# Nanobody design review: a Streptomyces DUF6415 protein

The target is a DUF6415 family natural product biosynthesis protein from Streptomyces.

Target sequence: MTTSSTPAAEPIDFTQIESAVDRALSWRTVTPPFPGMTGLEPVLLRHVGQLLRFVEQRADELPRHSVGRALCDSAVNRTHEVLAAGPCGTTDQARADYVYDLGRVCSRLLGNVPGARP

Starting nanobody, numbered sequentially along the chain: EVQLVESGGGLVQPGGSLRLSCAASGFTSSPDYMAWYRQAPGKGRELVAGILGDDITHYADSVKGRFTISRDNAKNTLYLQMNSLRPEDTAVYYCAAVEVDDDTNDGTDHWGQGTLVTVSS

Modelled complex:
Amino acid sequence: MTTSSTPAAEPIDFTQIESAVDRALSWRTVTPPFPGMTGLEPVLLRHVGQLLRFVEQRADELPRHSVGRALCDSAVNRTHEVLAAGPCGTTDQARADYVYDLGRVCSRLLGNVPGARP
Amino acid sequence: EVQLVESGGGLVQPGGSLRLSCAASGFTSSPDYMAWYRQAPGKGRELVAGILGDDITHYADSVKGRFTISRDNAKNTLYLQMNSLRPEDTAVYYCAAVEVDDDTNDGTDHWGQGTLVTVSS
């Protein structure tokens, strides 16, 4: 029970995040439901939460008028807009559109994590 | 068995307040995301508010500033404080929660049965 909480407090597995993003974006032209669609949404929500906390903290460390701060703030704001909108109903298409939107903002947040990967 | 049970719905006049509760049980670990959805007669279900973990909240534009989502992890209960209620808020309100299985990295969502909120003169 202690093994998962002993390493670095918030390790971000960028490979896992990139994989989930790639899955979310790969189906944008396919008629839903697609394999694993419903299971992917919660995974993306977890990743968004992890990245959002990181990017918000990063933004606070940057100068208020810097380009880096503006990009972080923009990604954070876009993410909150997607979360606030949620799926536009309960149809398979509405869920697929939401999964795609979560993938897009997750990717954008990831792009604001400097130095994590070359 | 995972269960979500909503309560606190009822009839209220415009401008009034209600507090919804969602008692969660049967989870093996704390859910990663919990949310309130609503469905008005003849309309699709829509997000009202959500909370990631226990600290990152978001709200539909139509309720921002009037509704507050919160979570009590000790009681495993999700809340929605609804102030300044309007007739347009009339709907069945549903609690939702999601889990991610750490071993399979696969997600599951759960829903309650709903509680009716009627805002009427």

Every structure and outcome here comes from a computer prediction, with nothing measured in the lab.

## Leu52→Ser and Tyr59→Leu

With Leu52→Ser and Tyr59→Leu in CDR2, the nanobody comes out far behind the starting design in the prediction. Binder Leu52 originally rests against target Leu45 and hydrogen-bonds through its backbone to target Arg53, while binder Tyr59 only grazes target Ala84. The variant cannot be placed reliably on the target. Losing hydrophobic bulk at position 52 is a plausible cause, but the mutations are not separated. The starting sequence remains the working design.

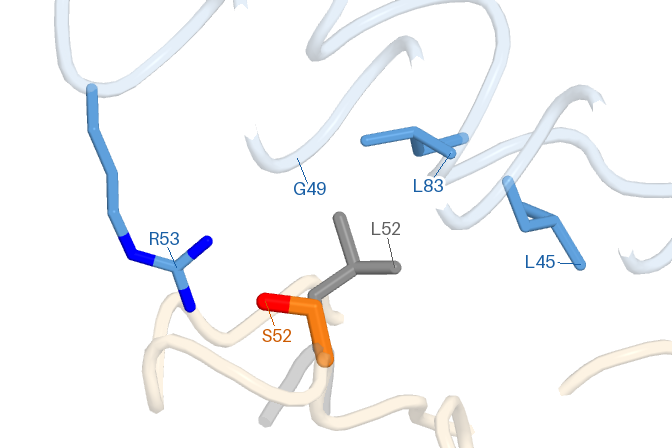
Leu52→Ser overlaid on the earlier pose, with the old side chain gray, the new one orange, and target Leu45, Gly49, Arg53 and Leu83 blue. These views use one predicted model apiece and draw its polar contacts as dashes; only those that persist from model to model count as bonds in the text.

## Asp109→Tyr

Asp109→Tyr, in CDR3, outperforms the working design in silico by a wide margin. The aspartate forms a salt bridge with target Arg95. Tyrosine gives that up to lie against target Glu41 and Pro42 and hydrogen-bond to Glu41. The ring probably covers this surface better, and removing a negative charge near the glutamate may also help. Tyr109 joins the working design.

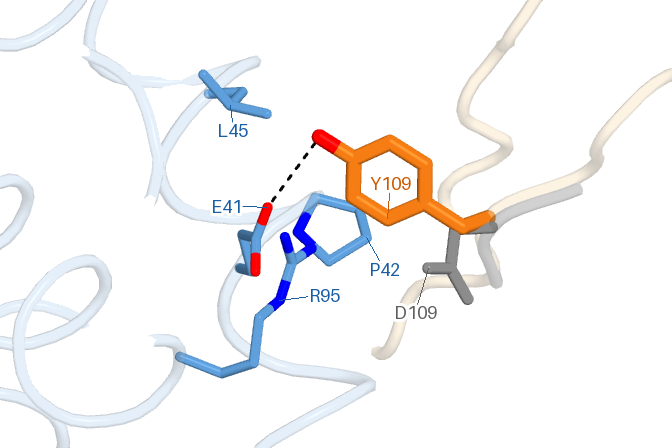
Asp109→Tyr with target Glu41, Pro42, Leu45 and Arg95.

## Tyr33→Leu and Asp54→Ser

Pairing Tyr33→Leu in CDR1 with Asp54→Ser in CDR2 gives a variant that severely underperforms in silico. Binder Tyr33 sits against target Leu45 beforehand, and binder Asp54 has only marginal contact with target Arg53. Afterward, no dependable binding arrangement emerges. The aromatic ring looks like the greater loss, although either mutation could be responsible. Neither is kept.

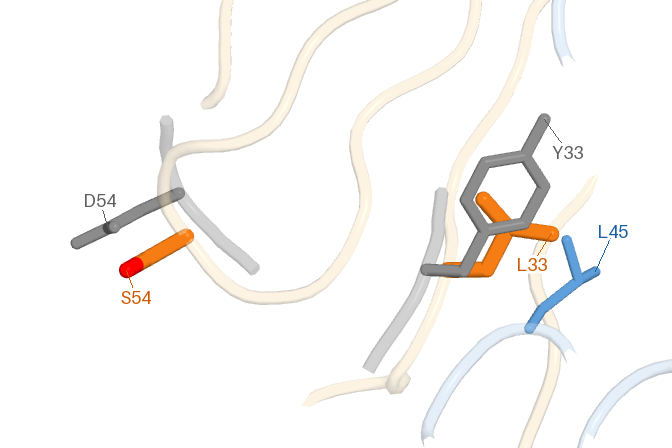
Tyr33→Leu and Asp54→Ser with target Leu45.

## Gly107→Leu

The prediction puts Gly107→Leu, in CDR3, far behind the working design. The glycine lies close enough to target Gly39 for their backbones to hydrogen-bond, whereas the leucine variant has no convincing position on the target. Such a close approach may leave no room for a large side chain, or may need a backbone shape that glycine adopts most easily. Gly107 stays.

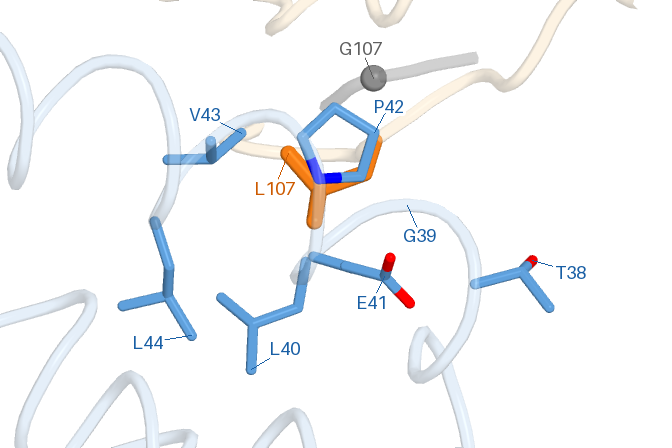
Gly107→Leu overlaid on the earlier pose, with target residues Thr38 through Leu44.

## Gly53→Tyr

The CDR2 mutation Gly53→Tyr underperforms in silico. Where glycine only brushes target Arg53, tyrosine reaches target Gly49 and Gln50. Contacts around target Arg53 also shift: binder Asp54 now leans on it and forms a salt bridge, while binder Asp55 loses its salt bridge and binder Leu52 its backbone hydrogen bond. The added surface seems not to repay that disturbance, and the mutation is dropped.

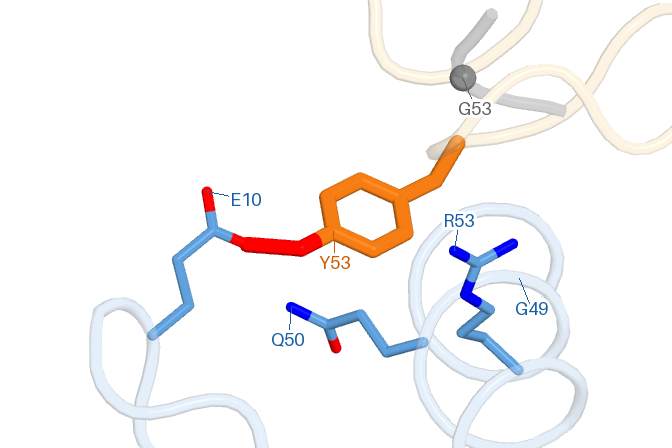
Gly53→Tyr with target Gly49, Gln50 and Arg53.

## Val100→Phe

Val100→Phe, in CDR3, comes out far behind in the prediction. Valine nestles among target Pro42, Val43 and Arg46, and phenylalanine keeps Pro42 and Arg46 but misses Val43. Elsewhere, binder Asp32 stops packing against target Arg46, and the backbone of binder Leu52 loses its bond to target Arg53. These wider losses suggest that the ring is too large for the site and shifts the nanobody. The working design keeps valine.

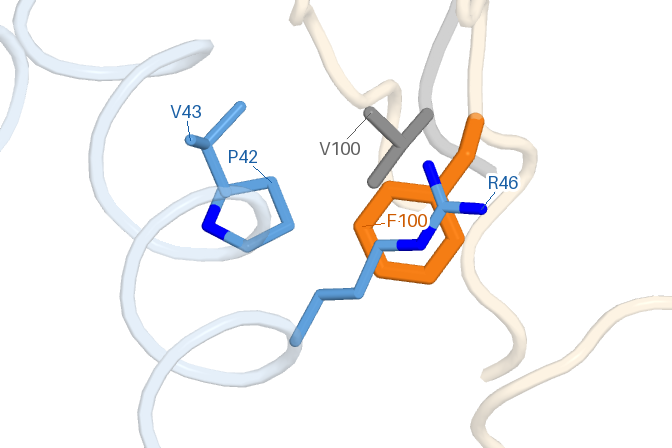
Val100→Phe with target Pro42, Val43 and Arg46.

## Asn105→His

With Asn105→His in CDR3, the variant is about level with the working design in the prediction. Both side chains lie against target Gln16, and histidine adds a hydrogen bond to it. That bond may bring little because it replaces similar bonds to water. Asn105 is retained.

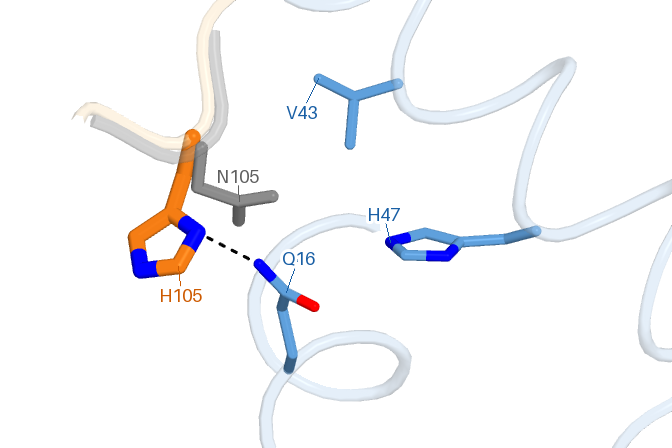
Asn105→His with target Gln16, Val43 and His47.

## Asp55→Gly

Asp55→Gly, in CDR2, falls behind in the prediction. The salt bridge to target Arg53 gives way to a faint contact. The backbone of binder Asp54 picks up a hydrogen bond to that arginine, but binder Leu52 loses both its own backbone bond to it and its contact with target Leu45. Lost charge and a more flexible loop could each contribute. Asp55 stays.

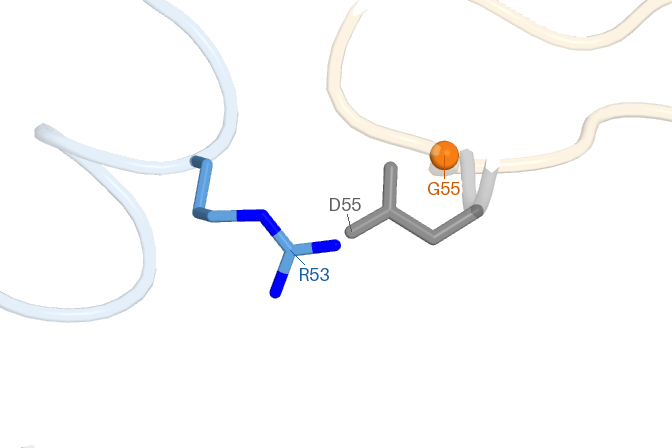
Asp55→Gly with target Arg53.

## Tyr33→Pro

In CDR1, Tyr33→Pro underperforms heavily in silico. Proline still meets target Leu45, as tyrosine does, and the backbone of binder Asn105 gains a hydrogen bond to target Arg23. However, binder Asp32 loses its salt bridge with target Arg46, and binder Val100 parts from target Pro42. Proline's small ring and restricted backbone may unsettle these neighbors. The variant is set aside.

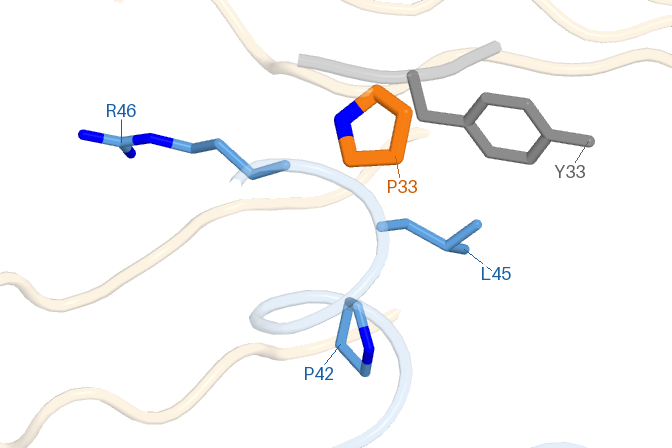
Tyr33→Pro with target Pro42, Leu45 and Arg46.

## Leu52→Phe and His58→Phe

Together, the CDR2 mutations Leu52→Phe and His58→Phe come out ahead in the prediction. Binder Phe52 preserves the leucine's contacts with target Leu45 and Gly49 and its backbone bond to target Arg53, and also reaches target Leu83. Binder Phe58 stays against Leu83 but gives up the histidine's hydrogen bond to that residue's backbone.

Meanwhile, binder Asp32 leaves target Arg46 for a salt bridge with target Arg53, and the backbone of binder Asn105 bonds to target Arg23. Fuller coverage of the hydrophobic patch around target Leu45 and Leu83 is a reasonable explanation, though this variant alone cannot divide the credit. Both mutations enter the working design.

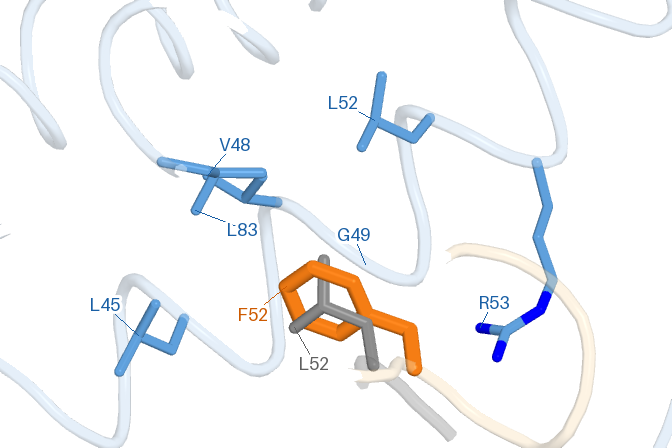
Leu52→Phe with target Leu45, Gly49, Arg53 and Leu83.

## Phe52→Leu

The reversal Phe52→Leu, with Phe58 left in place, underperforms the working design in silico. Leucine holds on to target Leu45, Leu83 and the backbone bond to Arg53, but loses target Gly49. Binder Asp32 swings back from target Arg53 to Arg46, binder Asn105 loses its bond to target Arg23, and binder Phe58 gains contact with target Ala84.

This isolates a predicted benefit from Phe52, probably because its ring fills the space over the target's glycine. What Phe58 adds by itself remains unclear. Both phenylalanines stay.

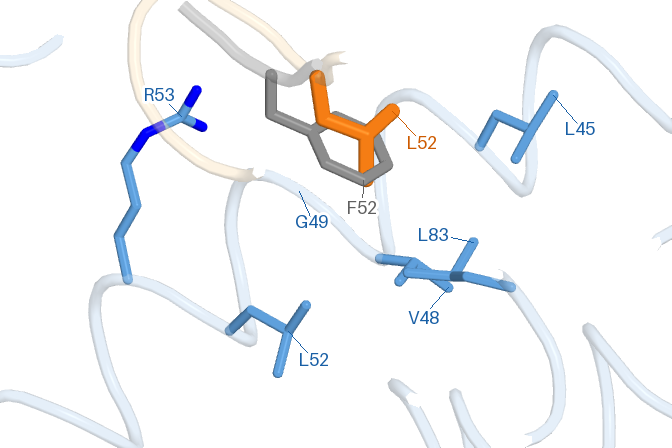
Phe52→Leu with target Leu45, Gly49, Arg53 and Leu83.

## Ile56→Val

Ile56→Val leaves the variant behind in the prediction. This CDR2 isoleucine fits against the target's Leu52 and Arg53, whereas valine, one carbon smaller, only skims the target's Leu52 and Glu56. Both side chains are hydrophobic and similarly branched, so reach is the likely difference. Isoleucine is kept.

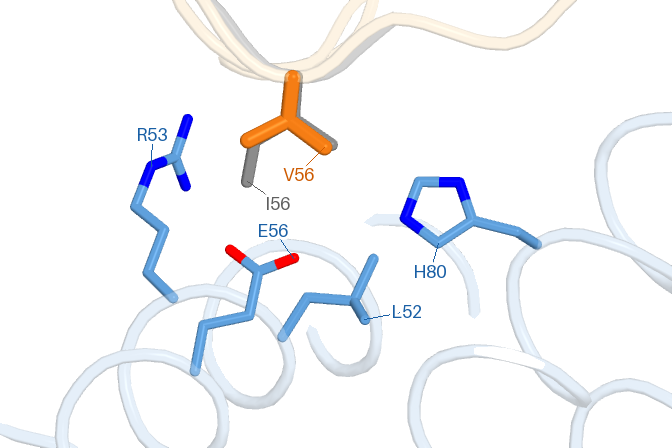
Ile56→Val with target Leu52, Arg53, Glu56 and His80.

## Phe52→Asp and Asp55→Trp

A variant carrying Phe52→Asp and Asp55→Trp in CDR2 greatly underperforms in silico. In the working design, Phe52 spans target Leu45, Gly49 and Leu83, while Asp55 by now makes only slight contact with target Arg53. With both replaced, the modelled complex is too uncertain to interpret. Burying a charge in a hydrophobic patch should be costly, which fits the earlier result involving serine at 52, but the bulky tryptophan may also interfere. Neither mutation is carried forward.

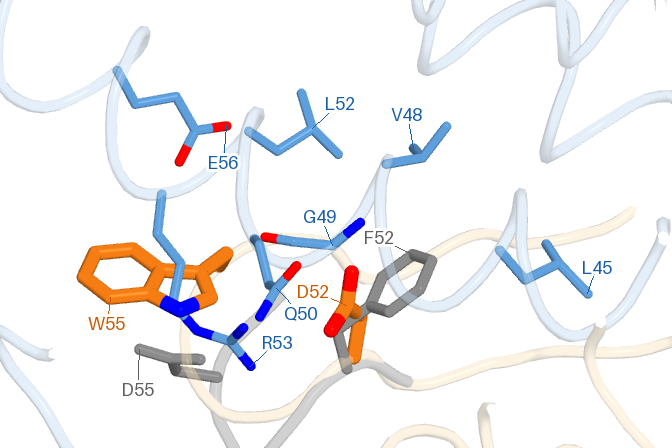
Phe52→Asp and Asp55→Trp overlaid on the earlier pose, with target Leu45, Gly49, Leu52 and Arg53.

## Thr57→Ser

Thr57→Ser makes no appreciable difference in silico. Either side chain at this CDR2 position is only just within reach of target His80, so threonine's extra methyl group appears to matter little to the interface. The working design keeps Thr57.

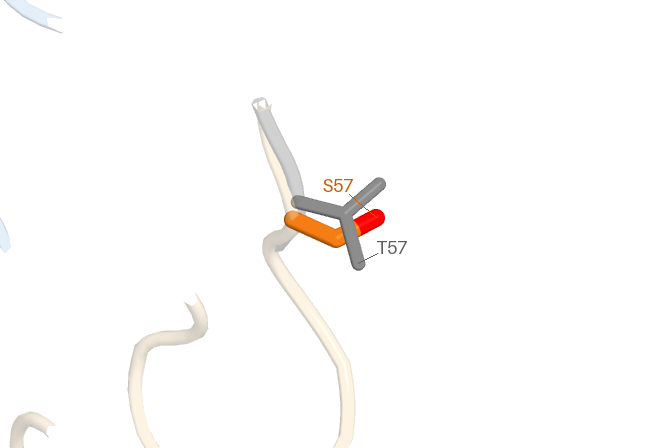
Thr57→Ser, with no target residue near enough to be drawn.

## Asn105→Leu

The CDR3 mutation Asn105→Leu comes out far behind in the prediction. In the working design, asparagine lies against target Gln16 and bonds through its backbone to target Arg23. Leucine loses that bond and makes only glancing contact with target Gln16 and Val43. Binder Asp32 also returns from target Arg53 to Arg46, and binder Tyr109 gains contact with target Leu45.

Since histidine is tolerated here, albeit in an earlier working design, the site seems to prefer a polar side chain. Leucine may lose the backbone bond indirectly, by moving the loop. Asn105 stays.

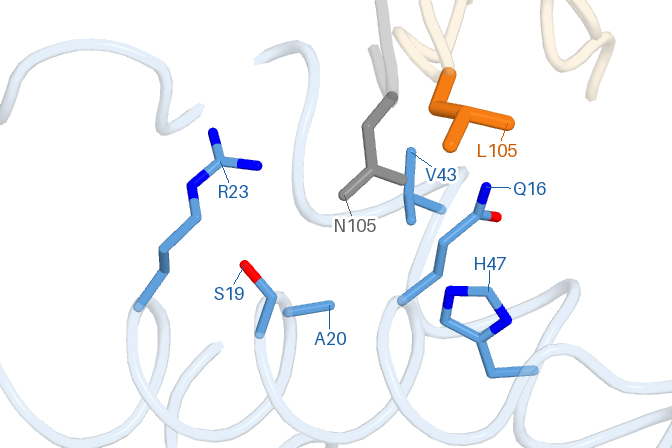
Asn105→Leu with target Gln16, Arg23 and Val43.

## Asp54→Gly and Tyr109→Phe

Combining Asp54→Gly in CDR2 with Tyr109→Phe in CDR3 roughly matches the working design in silico. Binder position 54 has no consistent target contact before or after. Phenylalanine at 109 loses the hydrogen bond to target Glu41, but still covers Glu41 and Pro42 and adds target Leu45. Unless the two mutations offset each other, the ring appears to matter more than its hydroxyl. Neither is adopted.

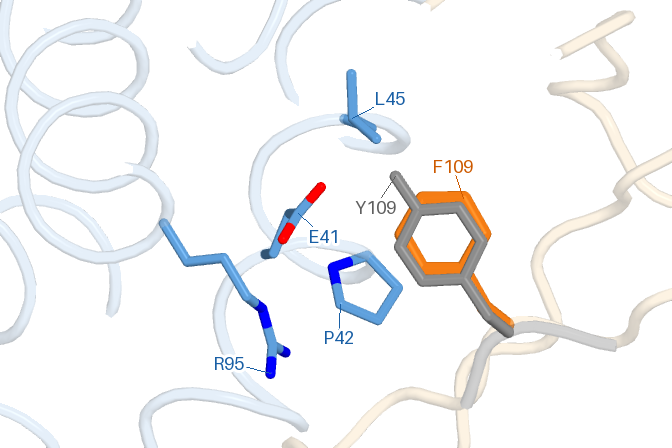
Tyr109→Phe with target Glu41, Pro42, Leu45 and Arg95.

## Leu52→Phe, His58→Phe and Asp109→Tyr in the final design

The best design overall carries Leu52→Phe, His58→Phe and Asp109→Tyr. It comes out far ahead of the starting nanobody in the prediction, with a confidently modelled interface.

Final sequence: EVQLVESGGGLVQPGGSLRLSCAASGFTSSPDYMAWYRQAPGKGRELVAGIFGDDITFYADSVKGRFTISRDNAKNTLYLQMNSLRPEDTAVYYCAAVEVDDDTNDGTYHWGQGTLVTVSS

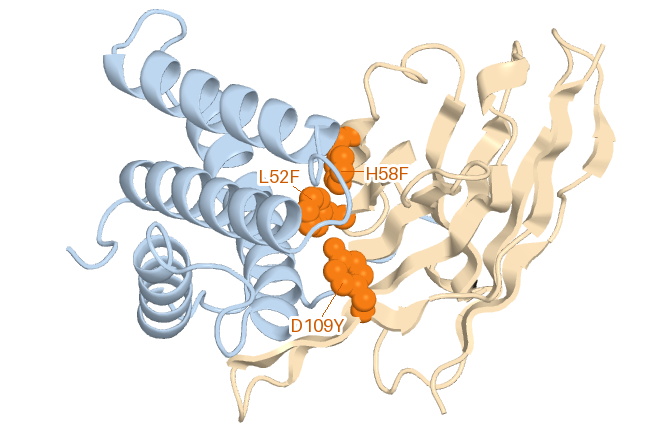
The whole final complex, with the target pale blue, the binder pale orange, and the changed side chains Phe52, Phe58 and Tyr109 as orange spheres.

## What the predictions favor against this target

The predictions favor hydrophobic coverage of the target's helices by side chains of matching size. Binder position 109 does well with an aromatic ring over target Glu41 and Pro42, even at the cost of a salt bridge. Binder position 52 prefers phenylalanine across target Leu45, Gly49 and Leu83, flanked by binder Tyr33 on Leu45 and binder Phe58 on Leu83. Binder Ile56 supplies the reach to target Leu52 and Arg53, while the compact Val100 suits the site at target Val43 and Arg46.

Around these, the predictions favor glycine at binder position 107, bonded to the backbone of target Gly39, and a polar residue at 105 near target Gln16 and Arg23. Binder Asp32 and Asp102 pair with target Arg53 and Arg46 respectively, and binder Leu47 and Val98 meet target Ala84 and Pro42, though none of these four is tested by mutation.

The changes to avoid are large side chains at binder positions 53, 100 and 107, a shorter one at 56, leucine at 105, proline at 33 and, at least while it bridges to target Arg53, replacing Asp55 with glycine. Paired mutations also cast doubt on leucine at 33 and on small polar or charged residues at 52. Binder positions 54 and 57 appear more tolerant. A new contact alone is a poor guide, since several variants gain one and still fall behind in the prediction as established contacts give way.